# Substitutions in a minibinder against an Actinomycetes Rieske protein

The target is a Rieske (2Fe-2S) protein from an Actinomycetes bacterium.

Target sequence: MSSSSERWLSVGLDELRDGRAVVGDGGLQIAVFVIDDEVYAVDNRCPHEGNPLVEGEILGGTLVCAFHGWRFDLETGACLFGEEPVGRYPTELRGDRIRIRVA

Starting binder: SLSLREKYERILREARDSPEFQNLMFELILEAAEEGDEEVFNLVAEEIGANPAKVRAFYERQAAKR

Modelled complex:
Amino acid sequence: MSSSSERWLSVGLDELRDGRAVVGDGGLQIAVFVIDDEVYAVDNRCPHEGNPLVEGEILGGTLVCAFHGWRFDLETGACLFGEEPVGRYPTELRGDRIRIRVA
Amino acid sequence: SLSLREKYERILREARDSPEFQNLMFELILEAAEEGDEEVFNLVAEEIGANPAKVRAFYERQAAKR
Repeated sequence: MSSSSERWLSVGLDELRDGRAVVGDGGLQIAVFVIDDEVYAVDNRCPHEGNPLVEGEILGGTLVCAFHGWRFDLETGACLFGEEPVGRYPTELRGDRIRIRVA
Repeated sequence: SLSLREKYERILREARDSPEFQNLMFELILEAAEEGDEEVFNLVAEEIGANPAKVRAFYERQAAKR
């Protein structure tokens, strides 16, 4: 049973550049993508070497890191090359704001 | 139309040095999975350094949604 309060970040749709943004929360950097009216939020740090995933390409349901080309299943976070997944965050779209649950 | 093996050879010949190479090969490995072409699937996985089992699992999840 959950007794802890949930913590949400938000970003406006008008703050996105090419359907993307990075949202910060203390030491977290979260890459946010809007693709075909779906919202995805993942750790911005690629688990391979920490490069920013917001700069990556979205192709066929995968997120491709721009630096070494590692691919992650956008729905599960699973890496198609190595073992380490990328962290994912639940999202909601409320009006013109995206909400991202970080805790 | 080109067989999957012919598509593989064409990508190697014409696109190896292009920024699209990795994406073209990834599209091809998914096509190989769809058609059951294990030879091309494994050739592409080796070429791009992908884990075959993880690519198959990804493909199967995507296919189950159709």

All structures and binding outcomes here are computed predictions, not measurements.

## Q22M and F58M

Predicted binding drops sharply with Q22M and F58M, so the starting binder remains the working design. In binder helix 2, M22 keeps the backbone hydrogen bond to target R71 and adds contact with F81. In helix 4, F58 lies against target G61, T62, D73 and L80, whereas M58 misses G61. Binder K54 also loses its salt bridge to target E83, and binder R61 shifts from T76 toward E75. Losing the flat ring may loosen helix 4, though neither substitution is tested alone.

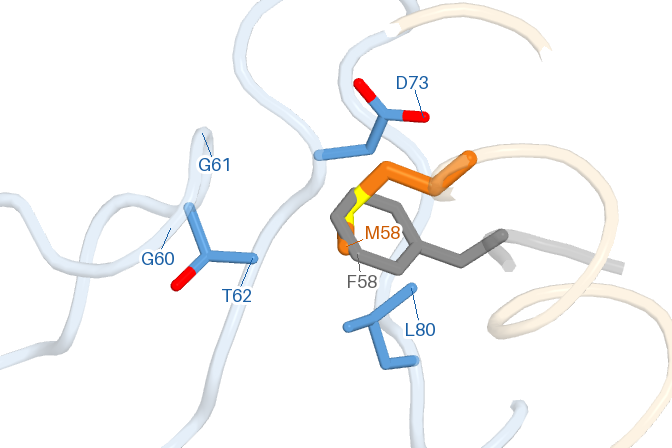
F58M beside target G61, T62, D73 and L80, with the old side chain gray, the new one orange and target residues blue. Only one of the repeated predictions is pictured each time, with dashes for its possible hydrogen bonds; the discussion ignores those that don't recur across predictions.

## N23D and F58Y

Predicted affinity for the N23D/F58Y mutant goes down, and it is set aside. In helix 2, D23 still touches target L59 and turns the hydrogen bond to R71 into a salt bridge. Y58 stays aromatic but, like methionine, loses target G61. The new charge pair is not enough to improve this mutant, and either substitution could carry the cost.

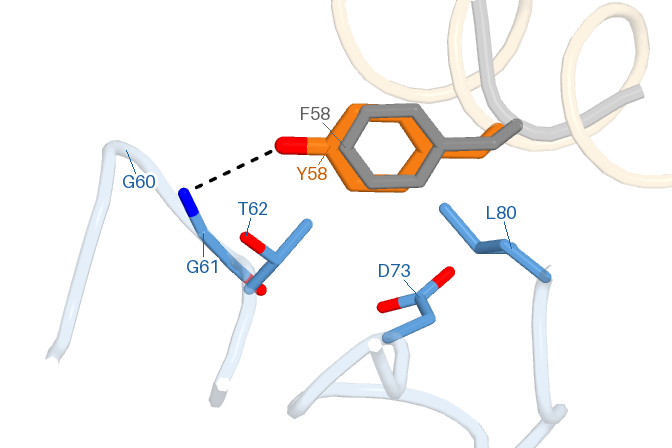
F58Y with target G61, T62, D73 and L80.

## A57E

The A57E mutant is computed to be beneficial and becomes the working design. Neither alanine nor glutamate at this helix 4 position makes a lasting contact with the target, so the contacts do not explain the gain. Glutamate might stabilize the helix by pairing with nearby binder K54 or R61.

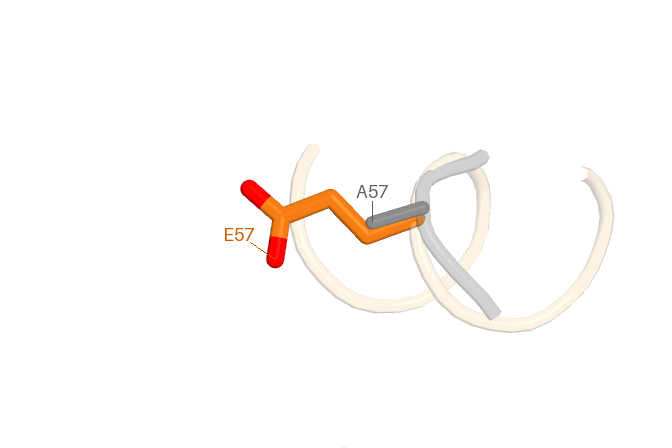
A57E, with no target residue near enough to draw.

## A50G

The A50G mutant should bind far less tightly than the working design and is dropped. A50, in the loop before helix 4, rests its methyl group on target F81. Glycine only grazes L80 and F81, and binder R61 loses contact with target T76. Removing the methyl probably costs both hydrophobic contact and loop rigidity.

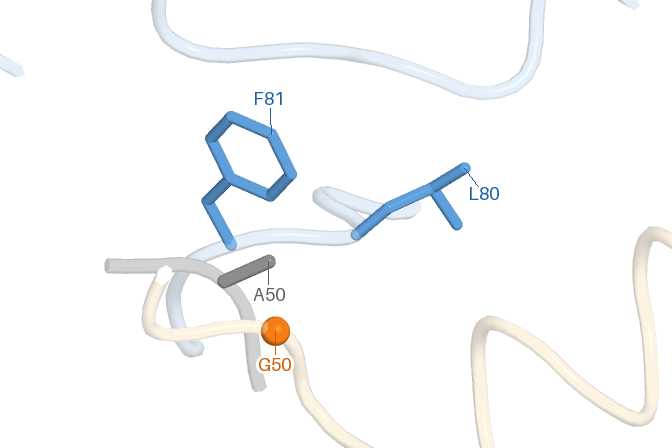
A50G next to target L80 and F81.

## G49I and N51V

Incorporating G49I and N51V is predicted to reduce affinity greatly, and neither is kept. In the working design's loop, G49 brushes target F81, while N51 touches F81 and makes a backbone-to-backbone hydrogen bond with L80. The mutant cannot be placed reliably on the target. Both new residues branch at the β-carbon, which may disfavor the loop shape behind that bond.

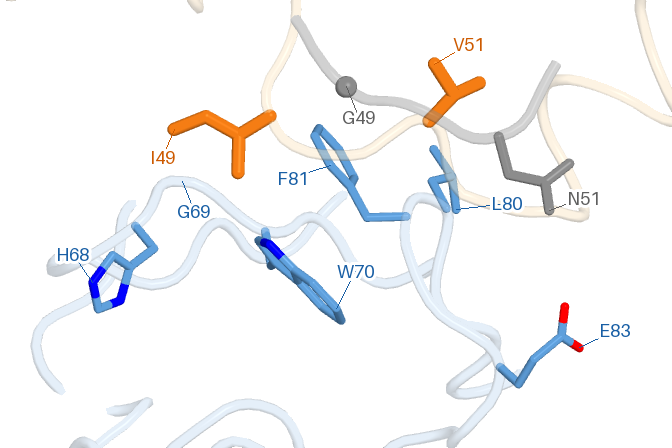
N51V and G49I, overlaid on the earlier design's pose, near target W70, L80, F81 and E83.

## F58K

The F58K mutant's modelled affinity decreases steeply, so F58 stays. The ring covers target G61, T62, D73 and L80, but with lysine no dependable binding arrangement emerges. Although target D73 offers an opposite charge, this patch appears to need a broad nonpolar face more than a flexible cation.

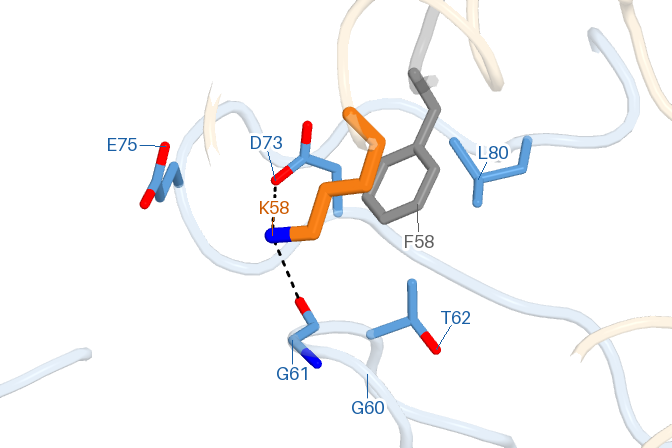
F58K among target G61, T62, D73, E75 and L80.

## Q22L and F26Q

With Q22L and F26Q, predicted binding falls a long way, and the pair is discarded. Before the change, Q22 has a backbone hydrogen bond to target R71, and F26, a turn along helix 2, sits against T62, R71 and L80. The mutant's position on the target is uncertain. Putting a polar amide where the ring was is a plausible cause, but L22 may contribute.

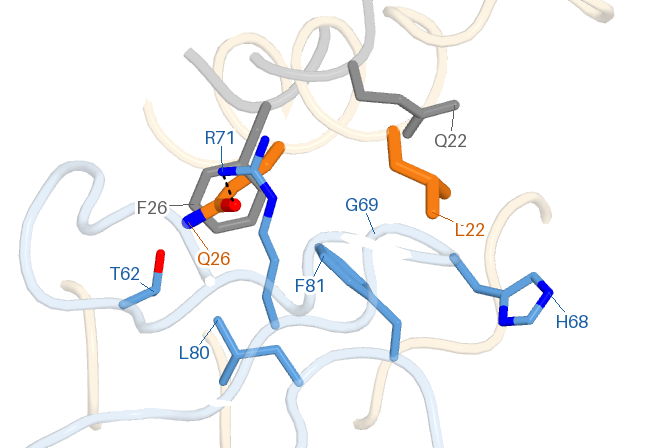
F26Q and Q22L near target T62, R71, L80 and F81.

## F26E and K65N

Predicted affinity for F26E/K65N goes far down, leaving the working design unchanged. The substitutions remove the ring against target T62, R71 and L80 and the lysine that pairs with target E75 from the end of helix 4. Again there is no trustworthy placement. Glutamate could in principle pair with R71, but a charge beside L80 is probably costly, and its effect cannot be separated from that of K65N.

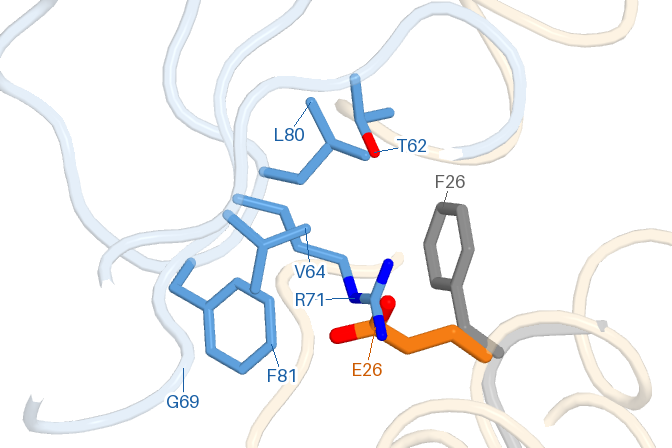
F26E, overlaid on the earlier design's pose, with target T62, R71, L80 and F81.

## K54V and Q62D

The computed verdict on K54V/Q62D is strongly detrimental, and it is not carried forward. In helix 4, V54 retains contact with target L80 but cannot make lysine's salt bridge to E83. D62 gives up a faint contact with target G61. Binder Q22 and R61 also lose their links to R71 and T76, respectively. Valine offers no replacement polar bond, and aspartate adds negative charge near an acidic surface, so either could be responsible.

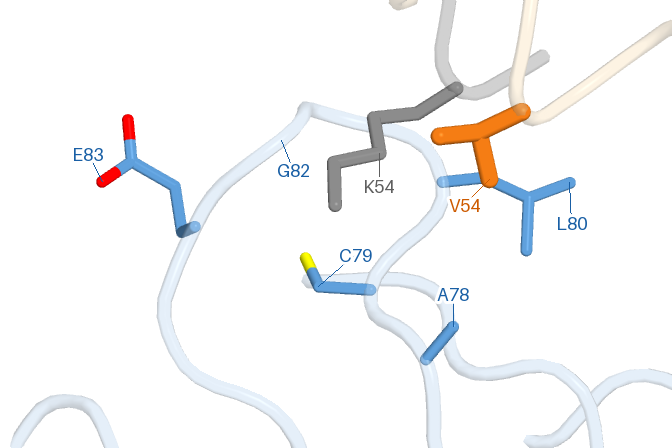
K54V beside target A78, C79, L80 and E83.

## I48F and K54N

The I48F/K54N mutant should bind more tightly and takes over as the working design. In helix 3, F48 meets target F81, as isoleucine did. N54 trades target L80 and the E83 salt bridge for contact with A78 and a hydrogen bond to the C79 backbone, so that salt bridge appears dispensable.

Binder Q22 also rearranges. It exchanges its backbone bond to target R71 for another hydrogen bond to that residue, bonds to the G69 backbone and touches F81. Binder R61 loses T76. The gain may come from a closer fit around F81, from N54, or from both.

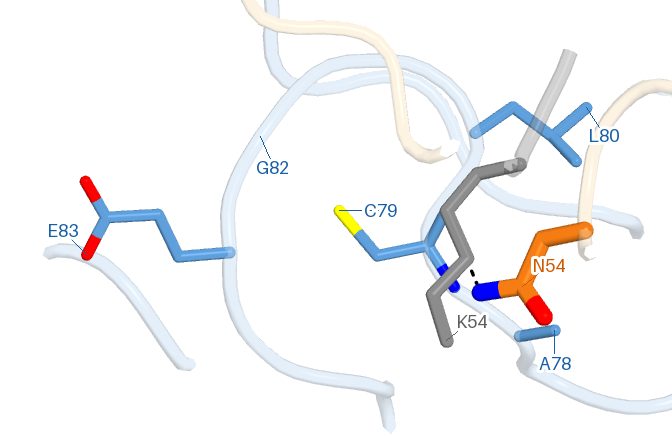
K54N with target A78, C79, L80 and E83.

## R61Q

Incorporating R61Q is expected to cut affinity heavily, so arginine is retained. From helix 4, R61 forms salt bridges with target D73 and E75 and lies along the latter. Shorter, neutral glutamine holds no persistent contact. This single substitution suggests that the acidic patch needs a positive charge with enough reach.

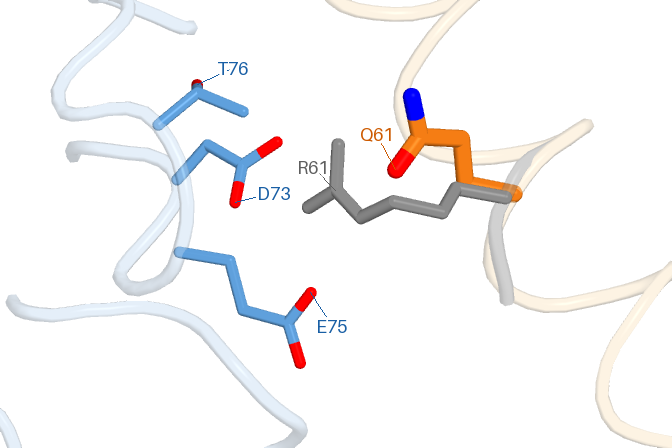
R61Q facing target D73, E75 and T76.

## F26Y

The F26Y mutant's predicted affinity decreases markedly, and it is dropped. Tyrosine preserves the contacts with target T62, R71 and F81 but loses L80, while binder Q22 adds contact with G69. The only chemical difference is a hydroxyl, which probably displaces the ring or lacks a partner in a snug site.

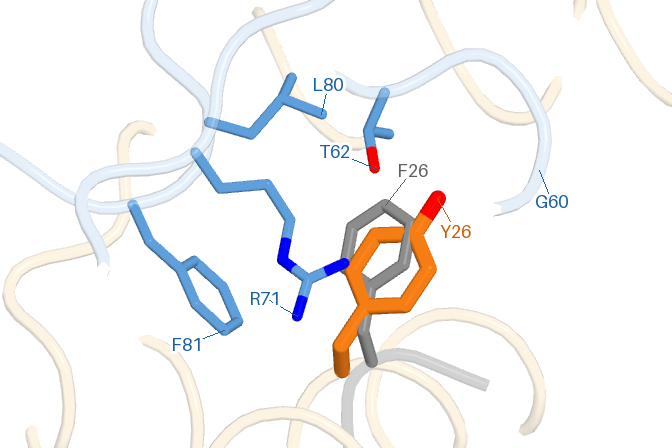
F26Y among target T62, R71, L80 and F81.

## A50P

Modelled binding goes down with A50P, and alanine stays. Proline loses the contact with target F81 and only skims G82. Glycine loosens a backbone and proline restricts it, yet both fare worse here, which points to alanine's fit against F81 as the useful feature.

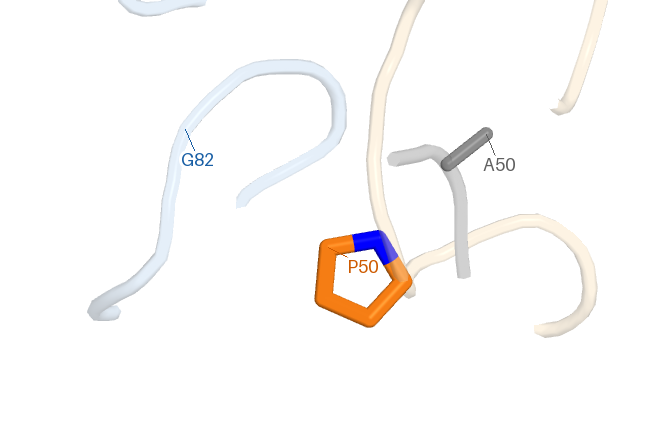
A50P near target G82, with the old binder overlaid on the new pose.

## F48M and G49N

Predicted affinity for F48M/G49N goes up, making this the working design. M48 maintains the contact with target F81. Where G49 merely brushed target G82, N49 makes a backbone-to-backbone hydrogen bond with it and also hydrogen bonds to E83. These bonds are a likely source of the gain, although the contribution of M48 is not isolated.

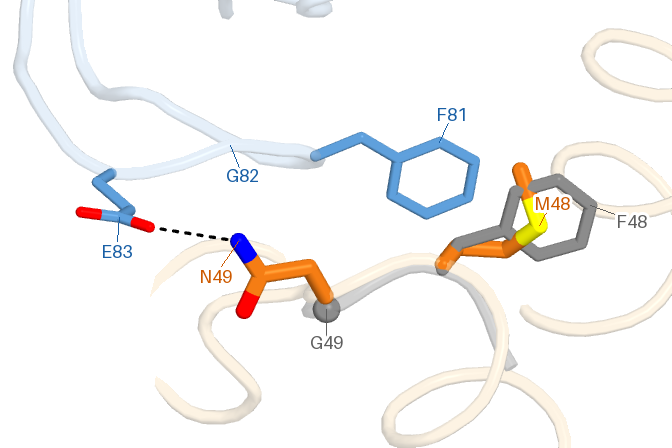
G49N and F48M alongside target F81, G82 and E83.

## F58I and Q62K

The F58I/Q62K mutant is computed to be highly detrimental and is set aside. It replaces the ring over target G61, T62, D73 and L80, along with a glutamine that grazes E75, and no convincing complex results. Isoleucine is nonpolar but may be too compact to cover the patch. K62 could also be at fault, though every mutant lacking F58 has fared worse.

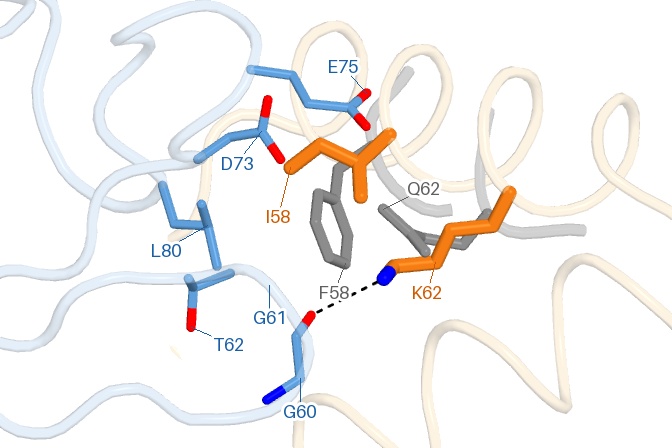
F58I and Q62K near target G61, T62, D73, E75 and L80.

## M48I

The M48I mutant should bind much less tightly than the working design, so methionine stays. Restoring the original isoleucine keeps contact with target F81, but binder Q22 loses its hydrogen bonds to G69 and R71 and its contact with F81. Those interactions appeared when I48 was replaced, and they hold with both phenylalanine and methionine. A longer side chain without β-branching may therefore let Q22 settle against the target.

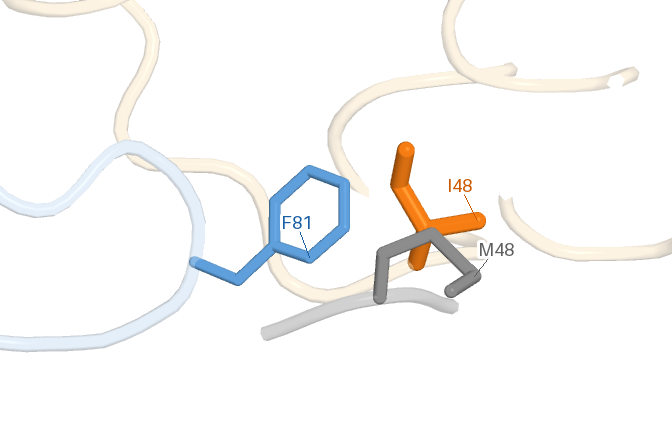
M48I against target F81.

## The resulting design

The best design carries I48M, G49N, K54N and A57E. It is predicted to bind far better than the starting binder, with a confidently modelled interface.

Final sequence: SLSLREKYERILREARDSPEFQNLMFELILEAAEEGDEEVFNLVAEEMNANPANVREFYERQAAKR

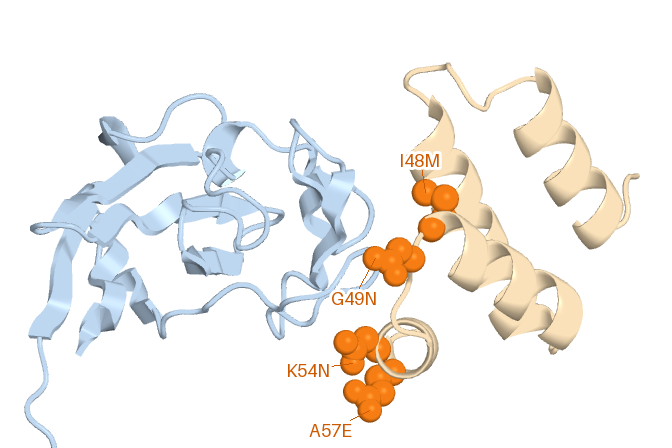
The final complex, with the target pale blue, the binder pale orange and side chains that differ from the start as orange spheres.

## What this target wants from a binder

The predictions favor nonpolar cover around target L80 and F81. Binder F26 and F58 flank L80, assisted by V55, while F26, I29, M48 and A50 gather around F81. Phenylalanine is preferred at 26 and 58, where even mutants carrying tyrosine fare worse. Position 50 favors alanine over glycine or proline, and position 48 favors methionine over isoleucine.

Around this core, the favored design uses amide residues. Binder N49, N51 and N54 hydrogen bond to the target backbone at G82, L80 and C79, respectively, the first two through their own backbones. Binder Q22 and N23 engage target R71 and also reach G69 and E57, respectively. Target D73 and E75 favor arginine at binder 61, with K65 also pairing with E75. E57 on the binder helps without a steady target contact.

The predictions argue against charged or polar replacements for either phenylalanine, neutralizing R61, and placing β-branched residues at 49 and 51 together.